Researcher: The target is a phage protein from Clostridium, and the binder is a 94-residue minibinder.

Target sequence: MEFITVEQFKDQPKEVQEVFLDWYNFDKYDLFYLKWEGAEKKWGATEEIVSGATLNRHLKHLKRANSNIINTIPLFTEGQLRRFIEDKIGGRLDVECSDILDNYQVYDITVFGVNGLGFEGISFERYVNADDLLQAYWKVACMIAKEEVDG
Starting binder sequence: SFVPVLERIIMVLVREFVELLGDNADDDDDENLTPDEKVIDAKIDALYVVLNKGVENPDSPEIEAEADRRTQEVFDFLRENGYSYIVDRVLASL

This is the structural model for those sequences.
Amino acid sequence: MEFITVEQFKDQPKEVQEVFLDWYNFDKYDLFYLKWEGAEKKWGATEEIVSGATLNRHLKHLKRANSNIINTIPLFTEGQLRRFIEDKIGGRLDVECSDILDNYQVYDITVFGVNGLGFEGISFERYVNADDLLQAYWKVACMIAKEEVDG
Amino acid sequence: SFVPVLERIIMVLVREFVELLGDNADDDDDENLTPDEKVIDAKIDALYVVLNKGVENPDSPEIEAEADRRTQEVFDFLRENGYSYIVDRVLASL
């Protein structure tokens, strides 16, 4: 199973990160980046990718200890990013991949739903270059989140 | 400083504890913990208490000694009760 990197998420503006976080619903089977905050407000040396179940156990202990020294980031999968796109646009996602240029993949991502006139049709379409489907979905999801911030 | 080492100990312990709990790890209800699991849970709580002190005073020899004692207590319990594989995994991570 593939998921985005911590760096990919952190590279987005804080306002864009908030769009994803406001949309996200916790699940014990999802993956999270966990990092401890250091004594000098630096991130601690210890960081880990954990399941949601493991994260919940940490949060129980933190609550009992009256502490808030953990920072977490959900690590989105293809399925989660597809659902984000479908939820934000309002429709059903379809994707085609074309090898148009030498070793160069272009993804045509469309969402079918009710258009501005109330009829079914293409509600949204973007073409993105990406190495795989996860990265294509990430690029399109970030475009959608940025448009929501600007909006 | 001892704080990053303690953080890693706690992180591996909690991951292994979740694995031990299996499907029972999944919600807010701790009533179904076995007696051993309740002891492990409480000893992890004690490590978190020391961690909070260590974050505020990361170079304190006294807090480092407390961290060592609390870590040894949980390791001793795990070894004595058939969970030595967890101690092995924590130590391997350091």

Modeller: Both the structures and the rankings here are computed: a model predicts each interface and scores how binding should change, and nothing has been measured.

Researcher: Begin with D45S. What does D45 do before the change?

Modeller: The baseline, meaning the best design so far, is still the starting design. Its D45 sits on helix 2, where it hydrogen-bonds to the target's H61 and forms a salt bridge with the target's R64. The variant ranks better, so S45 is carried forward. The serine keeps the hydrogen bond to H61 but gives up the salt bridge. Perhaps that charge is spare, because the binder's D30 and D41 also form salt bridges with R64.

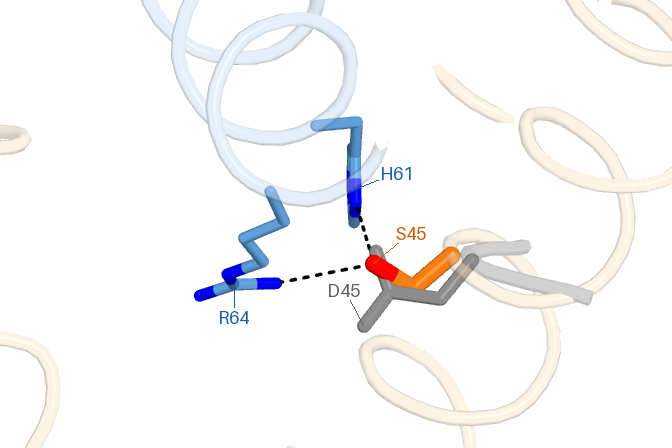
Close-up of D45S with the target's H61 and R64, the old side chain in gray, the new one in orange and the target's residues in blue. Throughout, dashed lines are the polar contacts of just the one model drawn; some don't hold up in repeat predictions, and the text doesn't count them.

Researcher: Now three mutations together on that new baseline: F17M+V18F+L51S. Which contacts are at stake?

Modeller: All three are hydrophobic contacts. On helix 1, F17 lies against the target's R57, and V18 packs on A53, T54 and R57. On helix 2, L51 covers the target's W36 and I69. This variant ranks far worse, and the baseline stays as it is. F18 still reaches the same three target residues, but M17 has no lasting contact and S51 only grazes W36 and I69. A small polar serine probably covers that greasy patch poorly, though the three changes can't be separated.

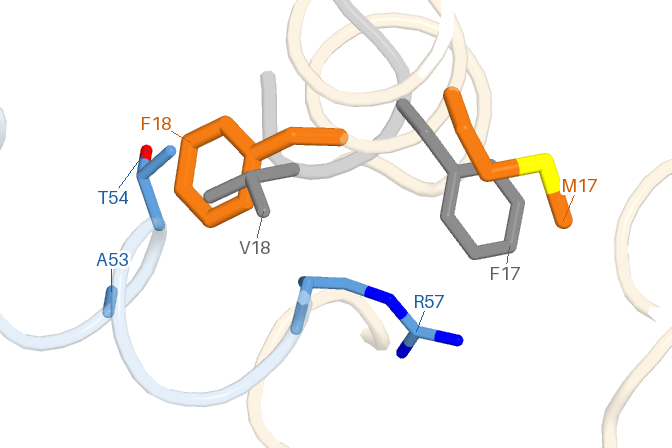
Close-up of V18F and F17M with the target's A53, T54 and R57.

Researcher: Then take position 17 alone, with F17L. Does the ring matter?

Modeller: In the baseline, the ring of F17 rests on the target's R57. With leucine there, the variant ranks about the same, so the baseline keeps its phenylalanine. L17 only brushes R57. That contact seems to be worth little in the predictions, and a smaller hydrophobic residue is tolerated.

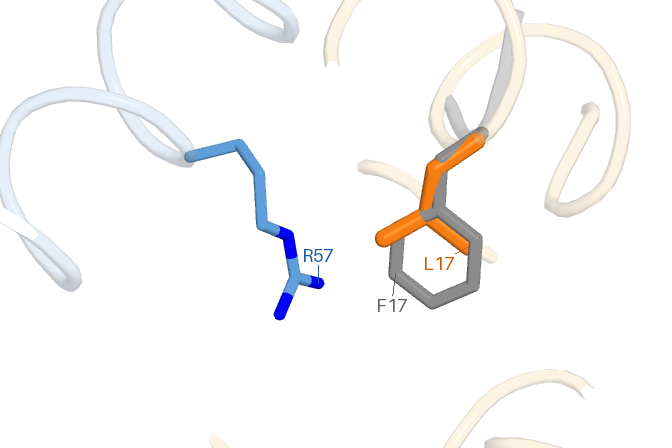
Close-up of F17L with the target's R57.

Researcher: Next is V14H+S45A+D59E. Where do these residues sit?

Modeller: V14 is on helix 1, against the target's R57 and H58. S45, on helix 2, holds its hydrogen bond to H61. D59 is in a loop and has no steady target contact. The variant ranks far worse and is not adopted. The model can't settle on a way to dock it, so there are no new contacts to read. Alanine can't replace the serine's side-chain hydrogen bond, which may contribute, but the result belongs to the trio.

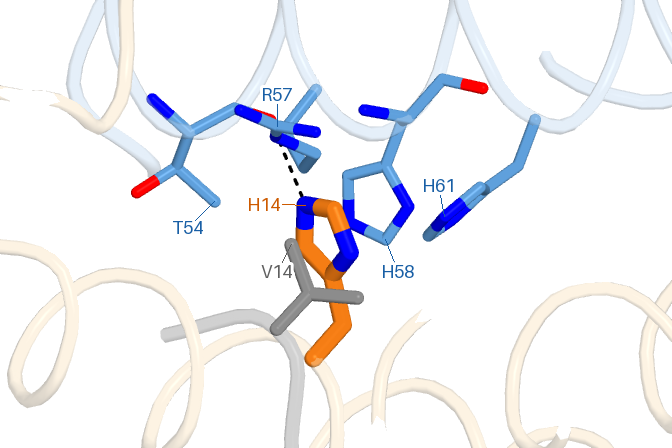
Close-up of V14H with the target's T54, R57, H58 and H61.

Researcher: What about V18I, one extra carbon on helix 1?

Modeller: V18 packs on the target's A53, T54 and R57. The variant ranks about the same, and valine stays in the baseline. I18 touches the same three residues, while P4 and P58 of the binder both pick up contact with the target's W43. Since the contacts at position 18 itself don't change, the added bulk probably finds little new surface to cover.

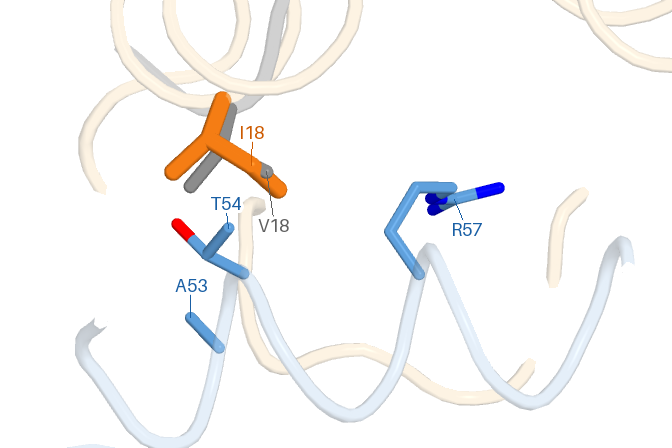
Close-up of V18I with the target's A53, T54 and R57.

Researcher: Consider D26N+D41E+S45A. One of these keeps its charge and gains length.

Modeller: That is D41, on helix 2. It forms salt bridges with the target's R57 and R64 and a hydrogen bond to H61. S45, one turn further along, also hydrogen-bonds to H61, while D26, in the loop, barely reaches the target's K28. Together the mutations rank far worse, and the baseline holds. Again the model finds no docking it trusts. Glutamate's extra length may not suit the place D41 occupies, but this variant can't isolate that.

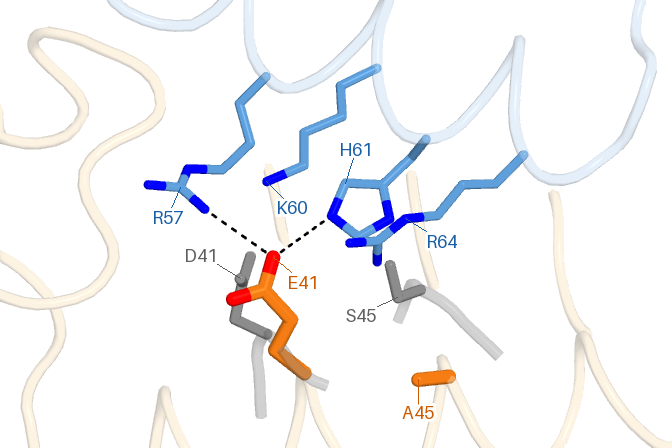
Close-up of D41E and S45A with the target's R57, K60, H61 and R64.

Researcher: Now E7D+I44V+P58K. What do the three originals touch?

Modeller: E7, on helix 1, packs on the target's W36 and T46. I44, on helix 2, packs on H61, and P58, in a loop, lies on A39. The variant ranks worse, so none of the three is kept. D7 hydrogen-bonds to W36 and packs on W36 and W43, and V44 still covers H61, but K58 loses steady contact. Elsewhere, I10 comes away from W36 and L51 from I69. The likeliest cost is this lost hydrophobic packing, which outweighs the new contacts around D7.

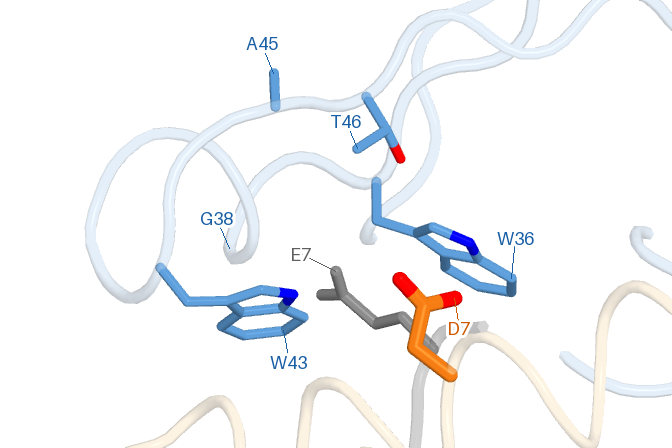
Close-up of E7D with the target's W36, G38, W43, A45 and T46.

Researcher: Try D23E by itself, out in the loop.

Modeller: D23 barely touches the target's K28. The variant ranks about the same, and aspartate remains in the baseline. E23 makes the same faint contact with K28. The charge is unchanged and the site is at the edge of the interface, so there is probably little here to win or lose.

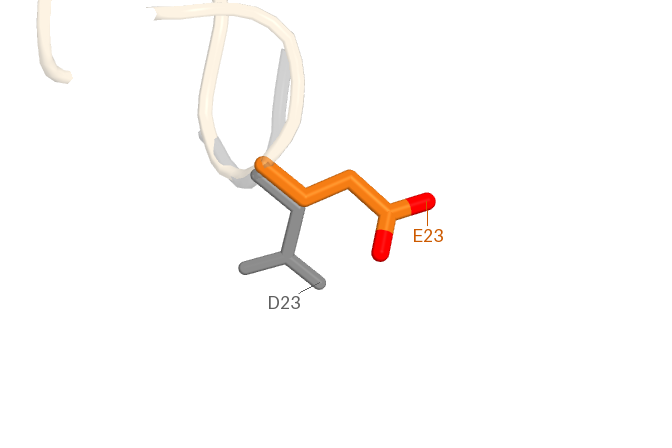
Close-up of D23E, where no target residue is close enough to be drawn.

Researcher: Next, E7P+R8D+V14L, all on helix 1.

Modeller: E7 packs on the target's W36 and T46, R8 on A45, and V14 on R57 and H58. This variant ranks far worse and goes no further. The binder shifts on the target, and none of the three new residues keeps a steady contact. F17 also leaves R57, and the binder's D27 loses the hydrogen bond its backbone makes to K60. Proline is known to disrupt helices, so P7 is a plausible culprit, though not one this trio can single out.

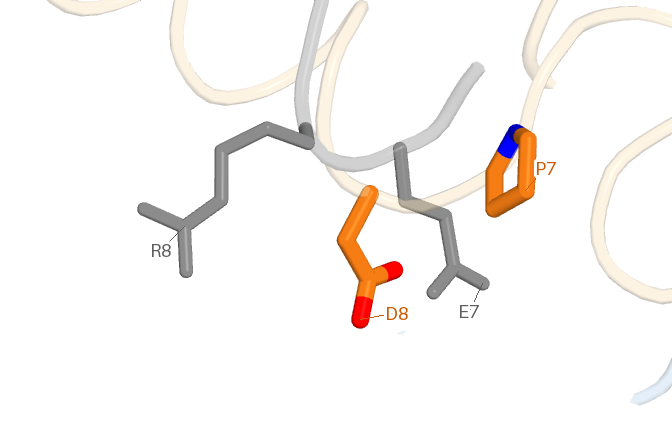
Close-up of E7P and R8D, with the old binder laid onto the new pose and no target residue close enough to be drawn.

Researcher: D41E comes back with different partners in R8H+A25E+D41E. What is in place beforehand?

Modeller: R8 packs on the target's A45, A25 in the loop just grazes A53 and R57, and D41 has its salt bridges to R57 and R64 plus the hydrogen bond to H61. The variant ranks far worse, leaving the baseline as it was. No trustworthy docking emerges. D41E is now common to two variants with this result, which adds to the suspicion that glutamate is too long here, but both times it has company.

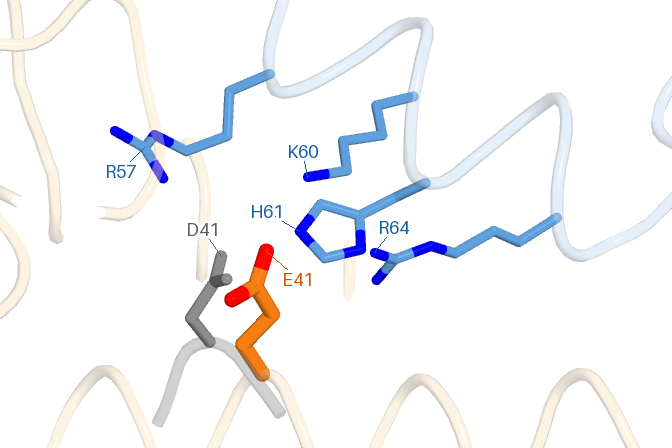
Close-up of D41E with the target's R57, K60, H61 and R64.

Researcher: S45H+L51E+D59S puts a ring at 45 and a charge at 51. What is there now?

Modeller: S45 hydrogen-bonds to the target's H61, L51 packs on W36 and I69, and D59 touches nothing steadily. The variant ranks far worse, and the baseline is unchanged. H45 packs on R64 but no longer bonds to H61, while E51 and S59 make no steady contact. D30 also loses its salt bridge with R64. A charged glutamate is probably a poor replacement for leucine beside the tryptophan and isoleucine, though the effect is shared among three changes.

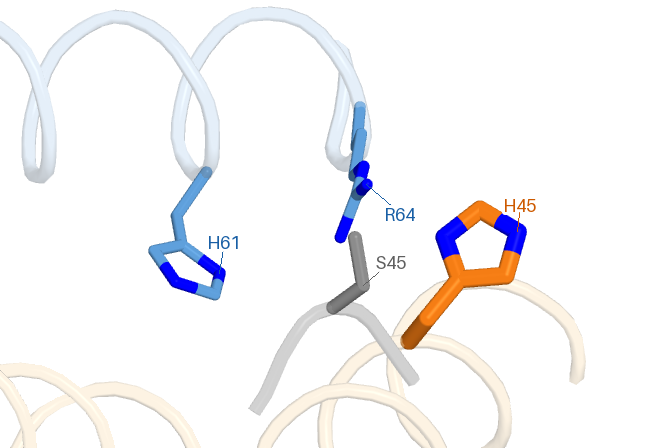
Close-up of S45H with the target's H61 and R64.

Researcher: Now E7Q+R15E+V55I, which drops one negative charge and reverses a positive one. What do the old residues hold?

Modeller: On helix 1, E7 packs on the target's W36 and T46, and R15 forms a salt bridge with E48. On helix 2, V55 packs on G38. The variant ranks better, and all three mutations enter the baseline. The pose shifts. Q7 now hydrogen-bonds to T46, to E48 and to the backbone of E47, while I55 packs on G44, A45 and T46. E15 barely touches T54, so the old salt bridge is gone. A neutral, polar glutamine plausibly sits more easily beside acidic E47 and E48 than glutamate does, but credit can't be divided among the three.

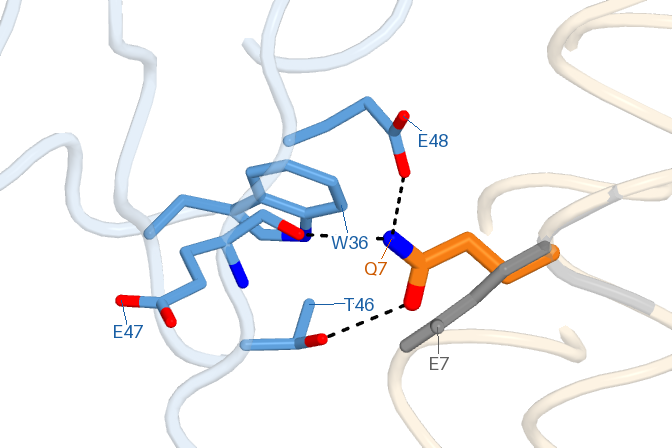
Close-up of E7Q, with the old binder laid onto the new pose and the target's W36, T46, E47 and E48.

Researcher: On this updated baseline, take V14T+F17W+S45Q. What are their contacts now?

Modeller: V14 packs on the target's R57 and H58, F17 on R57, and S45 now hydrogen-bonds to both H61 and R64. The variant ranks far worse and is not carried forward. Yet T14 keeps its contacts, and Q45 keeps both hydrogen bonds and adds packing on H61 and R64. W17 only brushes R57 and H61, and N52 loses a hydrogen bond to W36. These modest losses don't explain so large a drop.

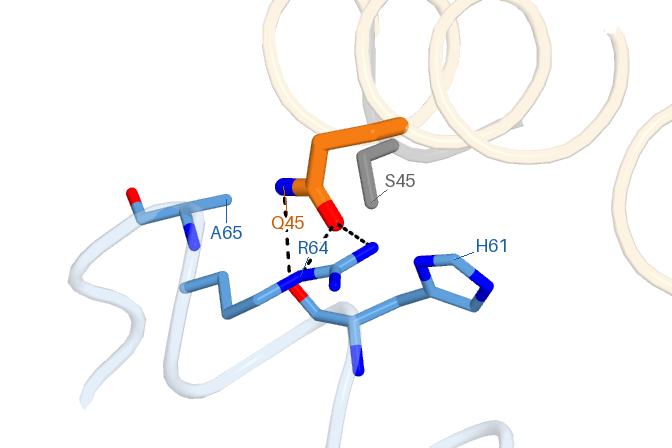
Close-up of S45Q with the target's H61, R64 and A65.

Researcher: M11K+I55G+E56K brings in two lysines and a glycine. What do they replace?

Modeller: M11, on helix 1, packs on the target's E48 and H58. On helix 2, I55 covers G44, A45 and T46, while E56 hydrogen-bonds to the backbone of E40, despite lying near that residue's like charge. The variant ranks far worse, so the baseline stands. K11 does gain a salt bridge with E48, but G55 barely touches W43 and K56 has no steady contact. The pose moves, and Q7 loses its bonds to E47 and E48. Glycine has no side chain to pack with, a likely part of the loss, though not separable from the rest.

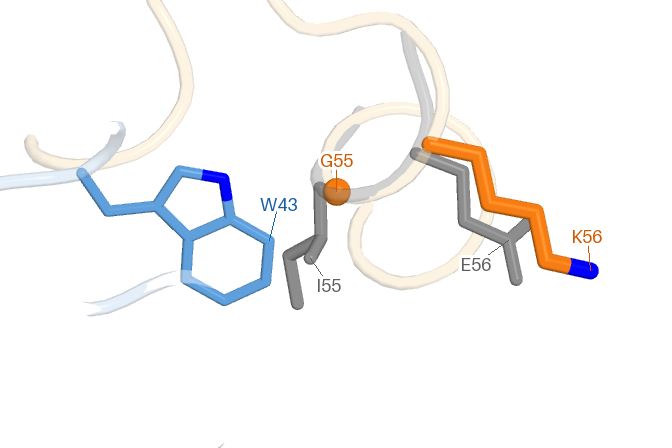
Close-up of I55G and E56K, with the old binder laid onto the new pose and the target's W43.

Researcher: F17W on its own should say more about that position.

Modeller: F17 packs on the target's R57. Alone, tryptophan ranks worse, and phenylalanine stays. W17 still packs on R57, but the pose shifts: M11 trades H58 for W36, and Q7 loses its hydrogen bonds to E48 and the backbone of E47. The larger ring may be pushing the helix out of its best position.

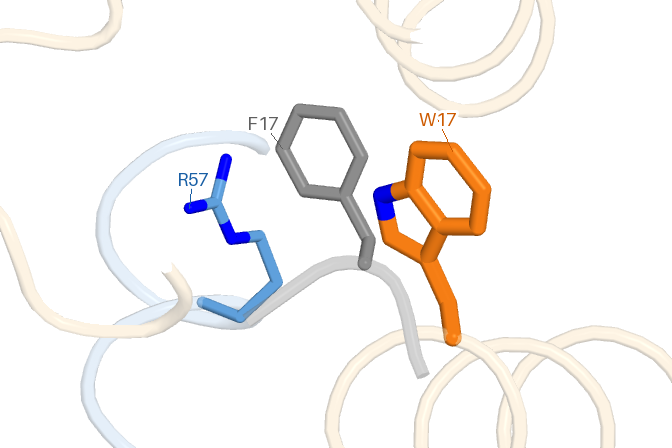
Close-up of F17W with the target's R57.

Researcher: And D41S, with no other mutation alongside?

Modeller: D41 has its salt bridges to the target's R57 and R64 and its hydrogen bond to H61. The variant ranks far worse, and aspartate is retained. S41 keeps only a hydrogen bond to R64. Here the effect belongs to one residue, and the loss of negative charge facing two arginines is the likely reason.

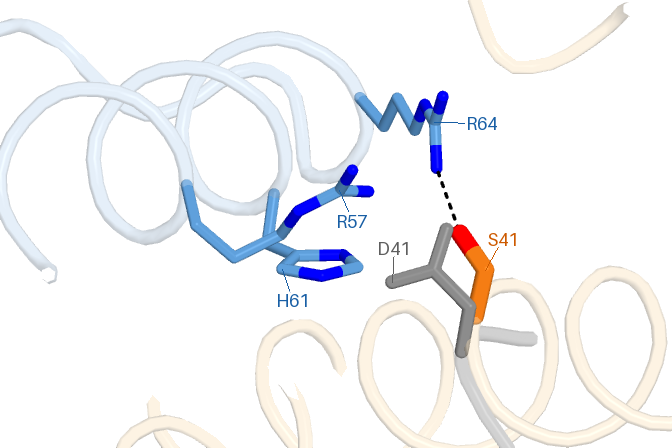
Close-up of D41S with the target's R57, H61 and R64.

Researcher: So which design is the best overall?

Modeller: It is the baseline as it now stands, the starting design plus E7Q+R15E+D45S+V55I. It ranks far better than the start, and its predicted interface is confident.

Final binder sequence: SFVPVLQRIIMVLVEEFVELLGDNADDDDDENLTPDEKVIDAKISALYVVLNKGIENPDSPEIEAEADRRTQEVFDFLRENGYSYIVDRVLASL

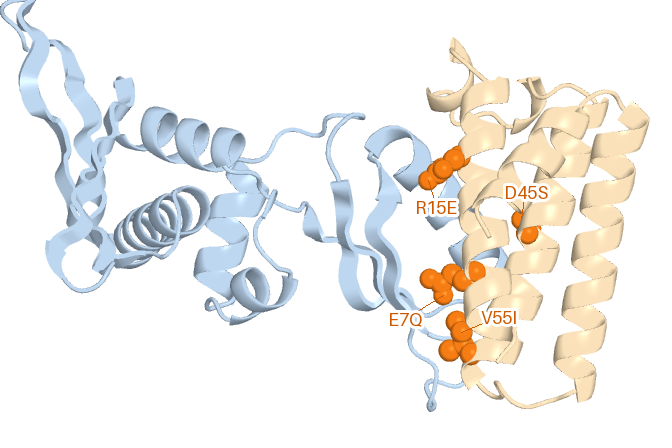
The whole final complex, with the target in pale blue, the binder in pale orange and the side chains that differ from the start as orange spheres.

Researcher: What does this target want from a binder?

Modeller: The predictions favor acid facing the target's basic helical face of R57, K60 and R64. D41 is the clearest case: serine alone ranks far worse there, and glutamate appears only in groups that rank far worse. D30 bridges all three basic residues, but was never mutated. Not every acid is needed, since D45S ranks better by itself. A small hydroxyl suits position 45, while alanine, histidine and glutamine appear there only in poorly ranked groups.

Next to that charge, helix 1 wants modest hydrophobic residues. At 18, valine and isoleucine rank alike. At 17, phenylalanine and leucine do too, while tryptophan ranks worse. V14 packs on R57 and H58, and its replacements were tested only in groups that rank far worse.

Around the target's T46, E47 and E48, a neutral hydrogen-bonding side chain such as Q7 looks favorable, and I55 fills the neighboring surface at G44 and A45. Both arrived with R15E, so their separate worth is unknown. The predictions give reason to avoid proline at 7, glycine at 55 and polar replacements for L51, again with the doubt that comes from grouped mutations. Edge positions such as D23 offer little to gain.